# An antibody against a beta/gamma crystallin

The target is a beta/gamma crystallin from Burkholderiaceae, possibly one domain of a larger protein. The site spans an acidic helical stretch, strands bearing charged and aromatic side chains, and neighbouring loops.

Target sequence: MIRRALAIIALALAQQAYAKPLAIPNDDSAADKAIAITTQYQLTHDNVECLQFDTFDKGTFYVVRVREIRPKACGGAPDVSPTLFFLKIRKSYGRTLMSADGDGSRYVLPKRVTKSD

Starting antibody Fv: VH: DVQLQESGPSLVKPSQTLSLTCSVTGDSLTYSLWSWIRKFPGNRLEYMGYVTYSGGTYYNPSLKSRISITRDTSKNQYYLDLNSVTTEDTATYYCANLNRGYWGQGTLVTVSA VL: DIVLTQSPATLSVTPGNSVSLSCRASQSIGANLHWYQQKSHESPRLLIKFASQLASGIPSRFSGSGSGTDFTLSINSVETEDFGMYFCQQDKSNLKTFGGGTKLEIK

In silico complex, binder last:
Amino acid sequence: MIRRALAIIALALAQQAYAKPLAIPNDDSAADKAIAITTQYQLTHDNVECLQFDTFDKGTFYVVRVREIRPKACGGAPDVSPTLFFLKIRKSYGRTLMSADGDGSRYVLPKRVTKSD
Amino acid sequence: DVQLQESGPSLVKPSQTLSLTCSVTGDSLTYSLWSWIRKFPGNRLEYMGYVTYSGGTYYNPSLKSRISITRDTSKNQYYLDLNSVTTEDTATYYCANLNRGYWGQGTLVTVSA
Amino acid sequence: DIVLTQSPATLSVTPGNSVSLSCRASQSIGANLHWYQQKSHESPRLLIKFASQLASGIPSRFSGSGSGTDFTLSINSVETEDFGMYFCQQDKSNLKTFGGGTKLEIK
């Protein structure tokens, strides 16, 4: 009995010792990561202040929908907020993929937007 | 721990300008829409507009001739000015970040002679 | 403007029973609909974002469903603390709009 109880306690303590903090623990952190990736990889020509970052908690990862917002200075039709892309961000390590298509069904490594021709 | 708090007068005379301040404390809300919403007697909510961190604005078309939303990033504050008020502008005014679900406590402003 | 129509205007329920609240949009808004609770003398509290995603700290007895124009907020086993006003809000456009509200009251 004592040896089984000690083994159960040791297993529980080991689980606590290996439970690391998430790199992306909440919605705000997911939005901040999405902002950083969008600017670092230059995923859009839009100024980041013309963007809105909608967070969706999917359990082990976030999906962040990146939309345009259109205050006067950002141009475009003011009553439309089109989706540009999605980011998939792992909670544990912050690993980030970018949507390959408009519906967010397929994800690839982030790809810098080409300069305007 | 993000907190928003409205401040300003609770009574304003008709034809004057209603001026409110929203103070934001806690983490920065950069790249967010700093919004004003009001709730009329009878529970009708109206979105008034927003300002972005860089000062870009959007206003409800029904208010655009009377409304101004500005900010001071060094004080972490943003402001509502509503000109030429009437008794129909009596409402509880909220500052909010709708994307993140943060709302101020609300402040009742009465427009009365 | 995108008009949101909530029904019923008042819903009476005995604690422990389940209810559903309706919100209809005047045009398709995809899943860009949020649900708020507002009790007397309190600020609105975000319950559901993007039609079906439970907001942080909200009890799992709350759930949302729908897409396009028809949306539902469901409360499983209503508790006494749930009585108050419920609003839907859309953010498909810059001009956010709110529904007229449903009052949830004790039967």

Every structure and outcome here is computed, and none rests on a binding measurement. Numbering is sequential along each chain. Antibody residues are labelled heavy-chain or light-chain; all others belong to the target. Each variant is built from and compared with the incumbent, the best design so far.

## The heavy-chain loops and their light-chain neighbours

Heavy-chain Ser54 hydrogen-bonds to Glu49, while light-chain Lys92 grazes Arg67 and Ser81. What does heavy-chain p.Ser54Asn + light-chain p.Lys92Tyr do?

Prediction: Predicted affinity holds about level. The asparagine rests against Glu49 without the hydrogen bonds, the tyrosine meets Val80, and heavy-chain Asn99 loses Gln52. Gains and losses may cancel.

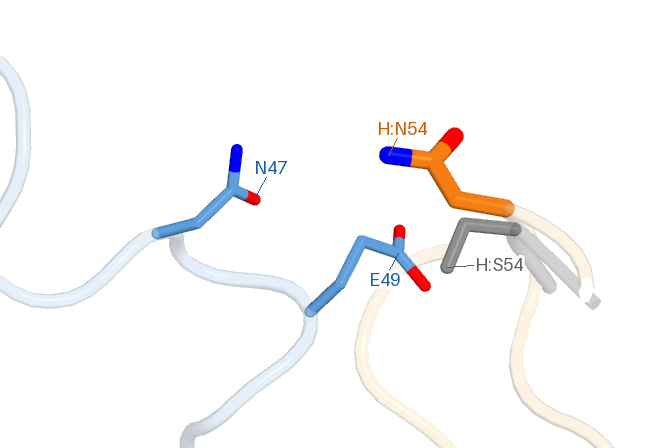
Heavy-chain p.Ser54Asn, old side chain gray and new orange, with target Asn47 and Glu49 in blue. Each close-up shows one of several predicted models, with close polar atoms joined by dashes; the text goes by what most predictions agree on, which may be fewer bonds.

Heavy-chain Tyr58 brushes Pro78 and Asp79, heavy-chain Arg100 forms a salt bridge with Asp28, and light-chain Asn32 hydrogen-bonds to Arg65. What follows from heavy-chain p.Tyr58Phe + heavy-chain p.Arg100Leu + light-chain p.Asn32Leu?

Prediction: Predicted affinity falls sharply, and no reliable pose emerges. Leucine can replace neither polar interaction, a plausible cause, though the changes cannot be separated.

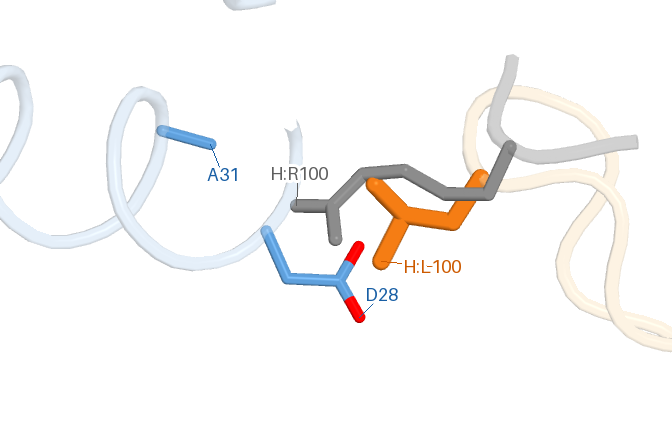
Heavy-chain p.Arg100Leu with target Asp28 and Ala31.

Heavy-chain Leu33 lies against Ile69, while heavy-chain Asn99 and Tyr102 hydrogen-bond to Gln52 and Asp28, respectively. How does heavy-chain p.Leu33Met + p.Asn99Arg + p.Tyr102Arg fare?

Prediction: Little happens to predicted affinity. Methionine reaches Gln52 and Ile69, and heavy-chain Arg99 meets Phe53, perhaps compensating for heavy-chain Arg102, which finds no lasting partner.

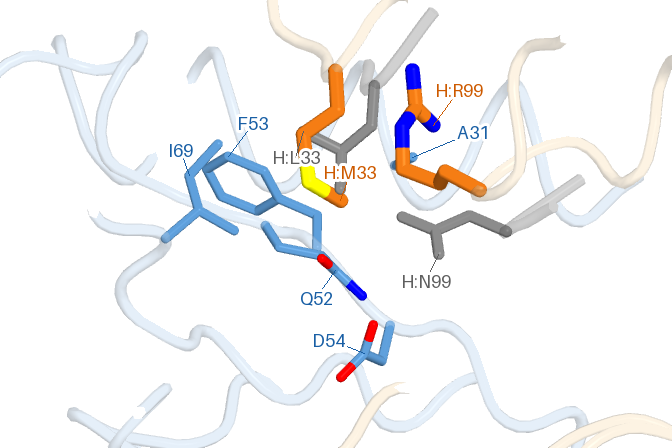
Heavy-chain p.Asn99Arg + p.Leu33Met with target Gln52, Phe53 and Ile69.

Heavy-chain Tyr31 covers Ile35, Val48 and Glu49; light-chain Gln53 touches Phe56; light-chain Asp91 pairs with Arg67. What about heavy-chain p.Tyr31Met + light-chain p.Gln53Phe + light-chain p.Asp91Glu?

Prediction: Predicted affinity is essentially unchanged. Methionine keeps only Ile35, phenylalanine keeps Phe56, and glutamate keeps the salt bridge but loses a backbone hydrogen bond to Arg67. The surviving contacts apparently suffice.

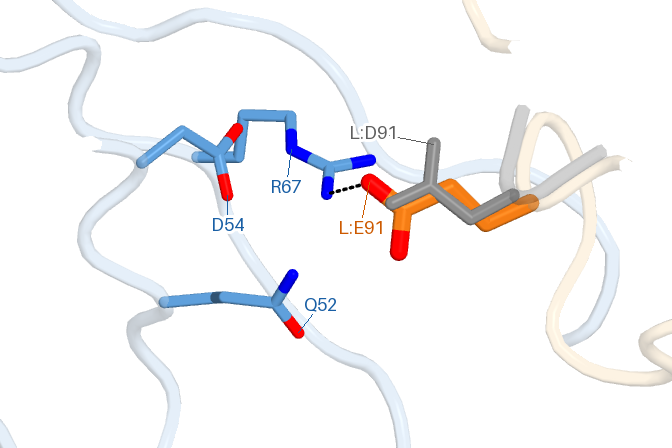
Light-chain p.Asp91Glu with target Gln52, Asp54 and Arg67.

## Around the strand arginines

Light-chain Asn32 hydrogen-bonds to Arg65, and light-chain Lys92 skims Arg67 and Ser81. What comes of light-chain p.Asn32Glu + p.Lys92Tyr?

Prediction: The variant roughly matches the incumbent in predicted affinity. Glutamate forms salt bridges with Arg65 and Arg67, while tyrosine only brushes Asp79. Light-chain Asp91 loses its backbone bond to Arg67 and heavy-chain Asn99 its packing against Gln52, possibly offsetting the gain.

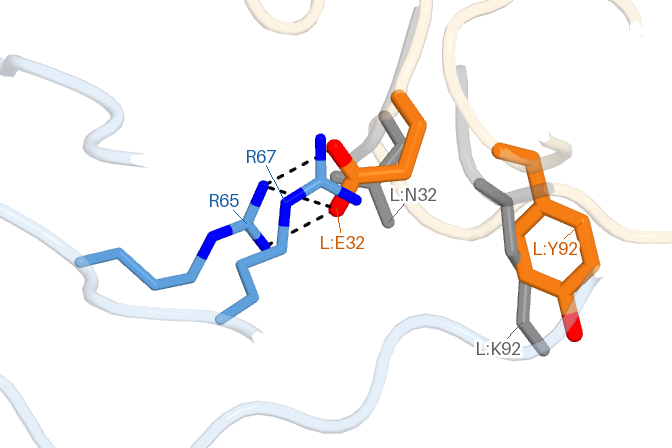
Light-chain p.Asn32Glu + p.Lys92Tyr with target Arg65 and Arg67.

Starting from those same contacts, what does light-chain p.Asn32Asp + p.Lys92Asn do?

Prediction: Predicted affinity rises, and both changes enter the incumbent. Aspartate pairs with Arg65 and Arg67, asparagine stays marginal, and heavy-chain Asn99 loosens from Gln52. The shorter acid may fit better, since light-chain Asp91 keeps its backbone bond, but neither change is tested alone.

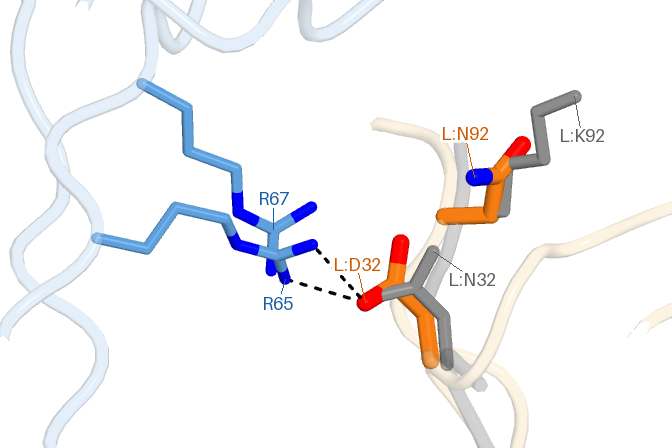
Light-chain p.Asn32Asp + p.Lys92Asn with target Arg65 and Arg67.

Heavy-chain Tyr102 hydrogen-bonds to Asp28, light-chain Asp32 bridges both arginines, and light-chain Asp91 engages Gln52 and Arg67. How does heavy-chain p.Tyr102Phe + light-chain p.Asp32Glu + light-chain p.Asp91Leu compare?

Prediction: Here predicted affinity falls. Phenylalanine and leucine give up their predecessors' polar bonds, while glutamate keeps both bridges but approaches the negative Asp54. Lost bonds and repulsion could each contribute.

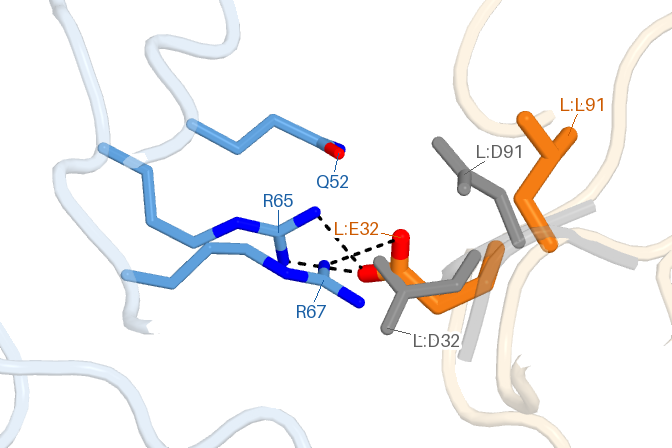
Light-chain p.Asp32Glu + p.Asp91Leu with target Gln52, Arg65 and Arg67.

Heavy-chain Asn99 now only grazes Gln52 and Asp54, while light-chain Asp32 holds both arginines. What results from heavy-chain p.Asn99Leu + light-chain p.Asp32Asn?

Prediction: Predicted affinity stays about the same, so the incumbent stands. Asparagine hydrogen-bonds to Arg65, leucine meets Gln52, and packing appears elsewhere at Pro71 and Pro78, perhaps making up for the lost salt bridges.

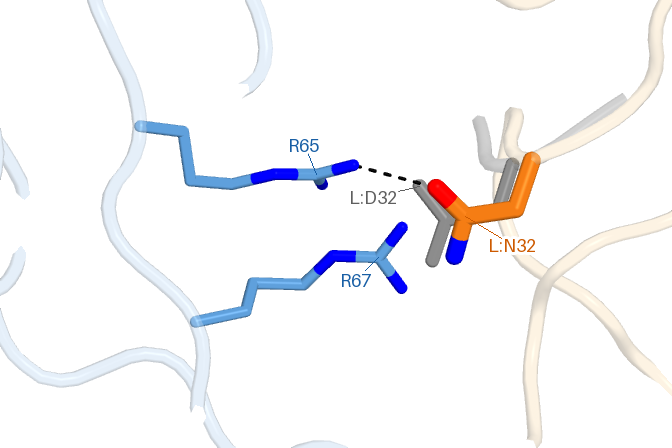
Light-chain p.Asp32Asn with target Arg65 and Arg67.

## The strand face and the helical patch

Heavy-chain Asn99 skims Gln52 and Asp54, and light-chain Gln53 rests on Phe56 and Asp57. What is the effect of heavy-chain p.Asn99Thr + light-chain p.Gln53Lys?

Prediction: Predicted affinity falls. Threonine contacts Gln52, but lysine leaves the glutamine's partners and sits near Lys58. Repulsion is the likelier cause, since other replacements of heavy-chain Asn99 appear tolerated.

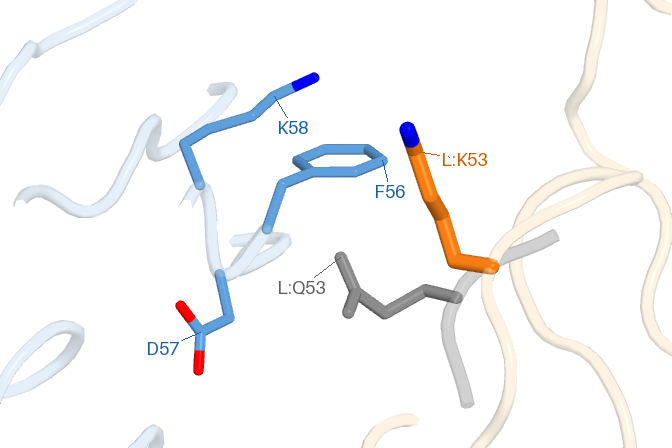
Light-chain p.Gln53Lys with target Phe56, Asp57 and Lys58.

Heavy-chain Tyr31 covers Ile35 and Val48, heavy-chain Arg100 pairs with Asp28, and light-chain Phe50 lies over Asp54 and Phe56. What about heavy-chain p.Tyr31Phe + heavy-chain p.Arg100Tyr + light-chain p.Phe50Arg?

Prediction: There is a steep fall in predicted affinity, with no dependable structure. Removing a salt bridge and aromatic packing together probably costs too much.

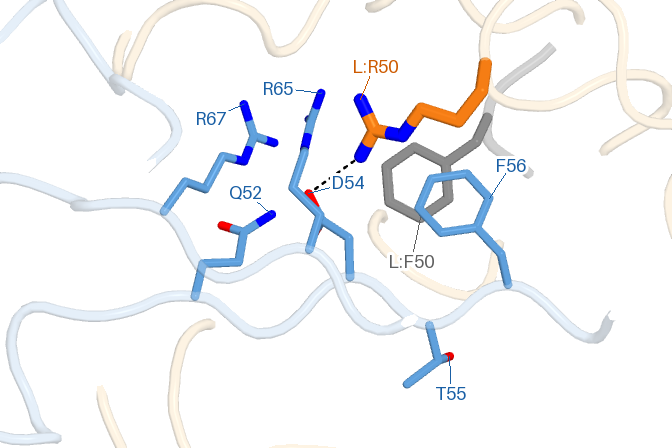
Light-chain p.Phe50Arg with target Asp54, Phe56, Arg65 and Arg67.

Heavy-chain Tyr102 hydrogen-bonds to Asp28, and light-chain Asp32 pairs with Arg65 and Arg67. Where does heavy-chain p.Tyr102Val + light-chain p.Asp32Ser lead?

Prediction: Predicted affinity falls. Valine makes no lasting contact, and serine only hydrogen-bonds to Arg65. Similar losses are tolerated in earlier variants, but here no new packing appears, which may explain the difference.

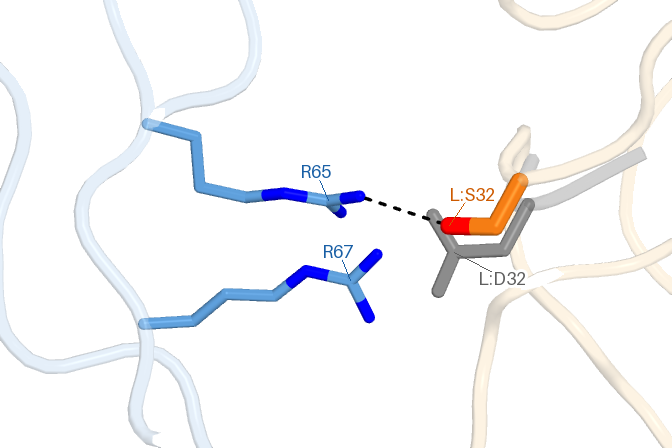
Light-chain p.Asp32Ser with target Arg65 and Arg67.

Heavy-chain Tyr50 leans on Pro71, heavy-chain Arg100 pairs with Asp28, and light-chain Asp32 with both arginines. How does heavy-chain p.Tyr50His + heavy-chain p.Arg100Ile + light-chain p.Asp32Pro fare?

Prediction: Predicted affinity falls far, and the antibody cannot be placed with confidence. Losing charge pairs on both chains is a likely reason.

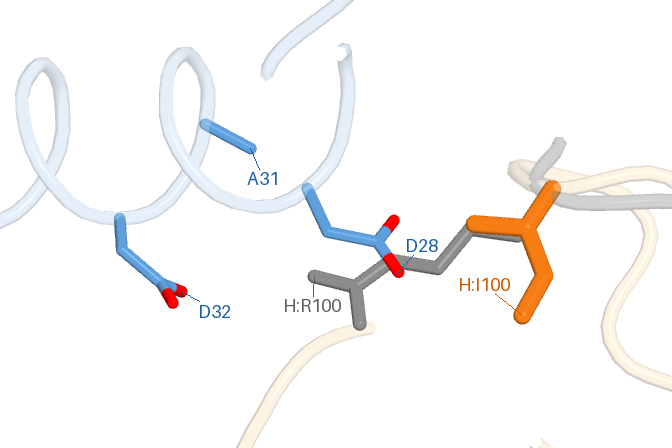
Heavy-chain p.Arg100Ile, overlaid on the incumbent's pose, with target Asp28, Ala31 and Asp32.

## The target's loops and the flanking patches

Heavy-chain Thr52 brushes Glu49 and Ile69, light-chain Asp32 bridges the arginines, and light-chain Asn94 hydrogen-bonds to the backbone of Arg70 and Pro78. What follows from heavy-chain p.Thr52Ser + light-chain p.Asp32Ile + light-chain p.Asn94Gln?

Prediction: A large fall in predicted affinity leaves no trustworthy pose. A branched hydrocarbon facing charged arginines is one suspect, though the other changes may contribute.

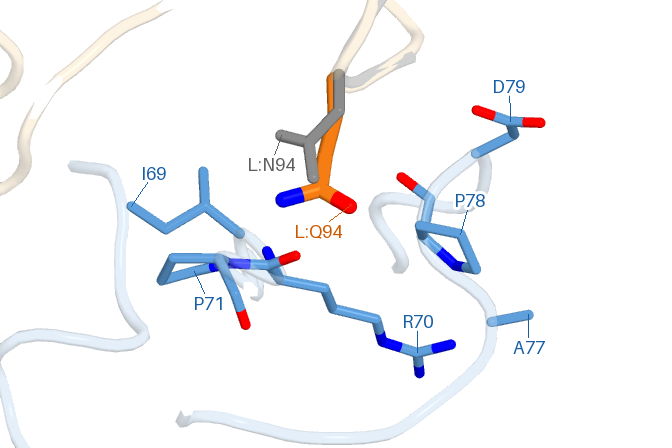
Light-chain p.Asn94Gln, overlaid on the incumbent's pose, with target Arg70, Pro78 and Asp79.

Heavy-chain Tyr31 covers Ile35 and Val48, heavy-chain Tyr58 skims the loop around Pro71 and Pro78, and light-chain Ala31 has no regular partner. What does heavy-chain p.Tyr31Pro + heavy-chain p.Tyr58Val + light-chain p.Ala31Ile do?

Prediction: Predicted affinity rises, and all three changes carry forward. Proline retains Ile35 and Val48, valine settles against Pro71, and isoleucine reaches Phe56. Together, the nonpolar contacts seem to outweigh a lost backbone bond between heavy-chain Thr57 and target Lys72.

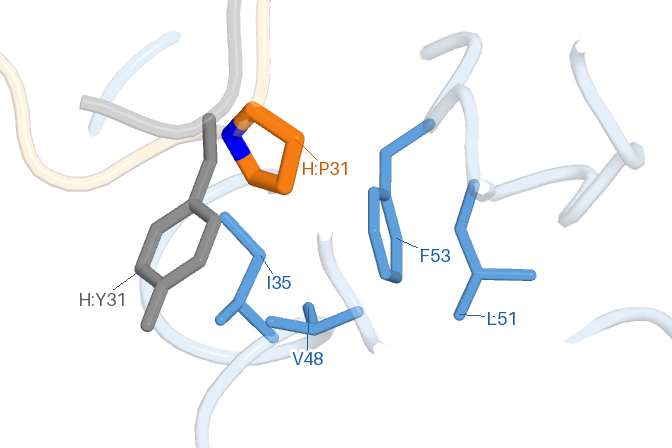
Heavy-chain p.Tyr31Pro with target Ile35, Val48, Leu51 and Phe53.

Heavy-chain Tyr53 grazes Glu49, and heavy-chain Arg100 now pairs with both Asp28 and Asp32 of the target. What comes of heavy-chain p.Tyr53Arg + p.Arg100His?

Prediction: Predicted affinity falls steeply. The new arginine still only grazes Glu49, while histidine hydrogen-bonds to Asp28 but forms neither salt bridge. Being shorter and mostly neutral, it probably suits this acidic patch poorly.

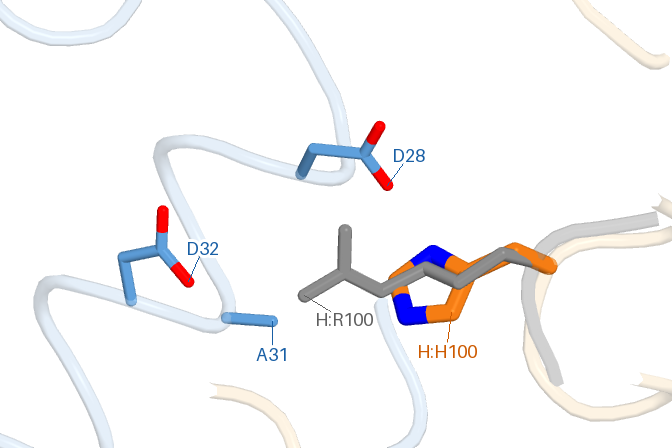
Heavy-chain p.Arg100His with target Asp28, Ala31 and Asp32.

Light-chain Ser93 makes only glancing contact with Asp79 and Ser81. What is the effect of light-chain p.Ser93Lys?

Prediction: This single change makes predicted affinity rise and joins the incumbent. Lysine lies against Asp79 and hydrogen-bonds to its backbone. Light-chain Asn94 and Leu95 also gain hydrogen bonds to Asp79, although the former releases Pro78. The benefit seems to come from this network, as no salt bridge appears.

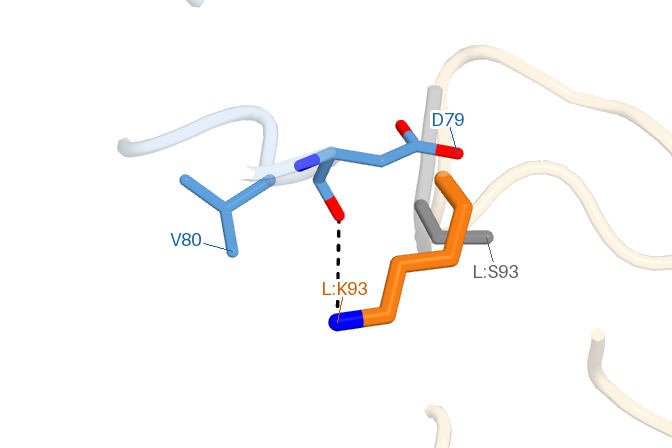
Light-chain p.Ser93Lys with target Asp79 and Val80.

Heavy-chain Leu33 now just brushes Gln52 and Ile69, light-chain Gly30 has no stable contact, and light-chain Asn94 hydrogen-bonds to Arg70, Asp79 and Val80. How does heavy-chain p.Leu33Tyr + light-chain p.Gly30Asn + light-chain p.Asn94Gln compare?

Prediction: Predicted affinity hardly moves. Tyrosine fits against Gln52 and Ile69, asparagine stays unpartnered, and glutamine adds a bond to Ser81. The hydrogen bonds to Asp79 disappear, however, possibly cancelling those gains.

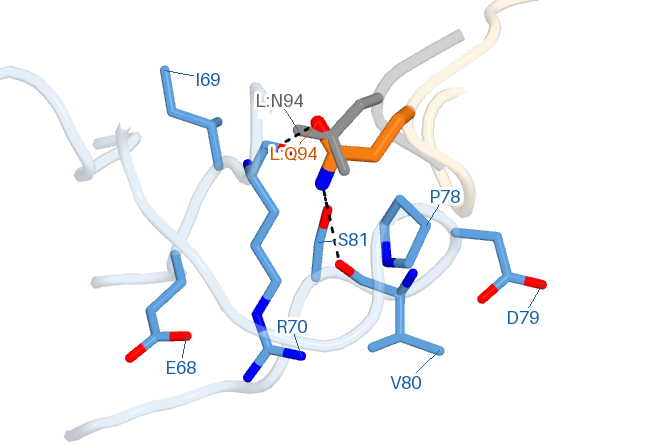
Light-chain p.Asn94Gln with target Arg70, Asp79, Val80 and Ser81.

Heavy-chain Arg100 bridges target Asp28 and Asp32, while light-chain Phe50 covers Asp54 and Phe56. What results from heavy-chain p.Arg100Asp + light-chain p.Phe50Ile?

Prediction: Predicted affinity falls heavily, and no convincing complex emerges. The acidic patch would be expected to repel aspartate, and losing the aromatic ring may add to the cost.

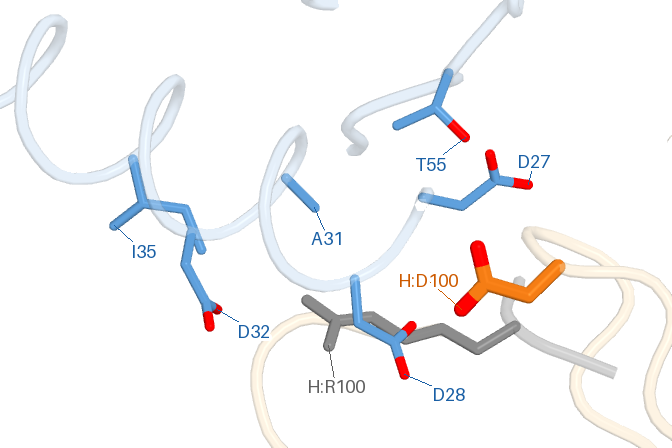
Heavy-chain p.Arg100Asp with target Asp27, Asp28 and Asp32.

## The whole interface

The best design combines heavy-chain p.Tyr31Pro + p.Tyr58Val with light-chain p.Ala31Ile + p.Asn32Asp + p.Lys92Asn + p.Ser93Lys. Its predicted affinity is far above the starting antibody's, and its interface is modelled with confidence.

Final sequence: VH: DVQLQESGPSLVKPSQTLSLTCSVTGDSLTPSLWSWIRKFPGNRLEYMGYVTYSGGTVYNPSLKSRISITRDTSKNQYYLDLNSVTTEDTATYYCANLNRGYWGQGTLVTVSA VL: DIVLTQSPATLSVTPGNSVSLSCRASQSIGIDLHWYQQKSHESPRLLIKFASQLASGIPSRFSGSGSGTDFTLSINSVETEDFGMYFCQQDNKNLKTFGGGTKLEIK

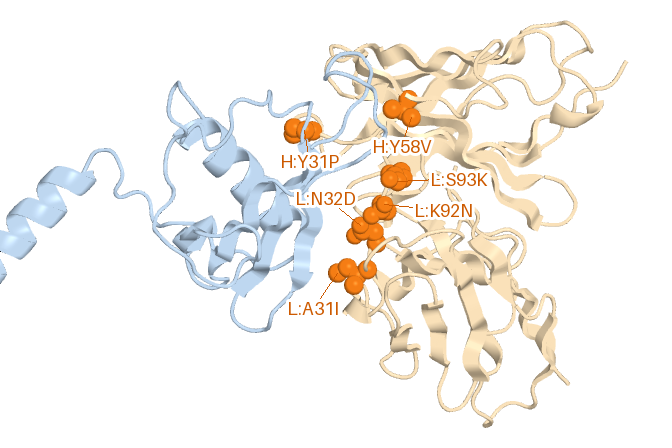
The final complex, target pale blue and antibody pale orange, with changed side chains as orange spheres.

The predictions favor complementary charges: heavy-chain Arg100 against target Asp28 and Asp32, light-chain Lys49 against target Asp27, and light-chain Asp32 and Asp91 against target Arg65 and Arg67. They also favor nonpolar packing, with heavy-chain Pro31 on Ile35 and Val48, heavy-chain Val58 on Pro71, and light-chain Ile31 and Phe50 on Phe56. Hydrogen bonds complete the interface, from heavy-chain Tyr102 to Asp28 and from light-chain Lys93, Asn94 and Leu95 to Asp79.

They argue against replacing heavy-chain Arg100, putting nonpolar residues at light-chain positions 32 or 91, removing the ring of light-chain Phe50, or placing a positive charge near target Lys58. Each warning is inferred from combined changes. The first is best supported, because predicted affinity falls sharply in every variant lacking that arginine.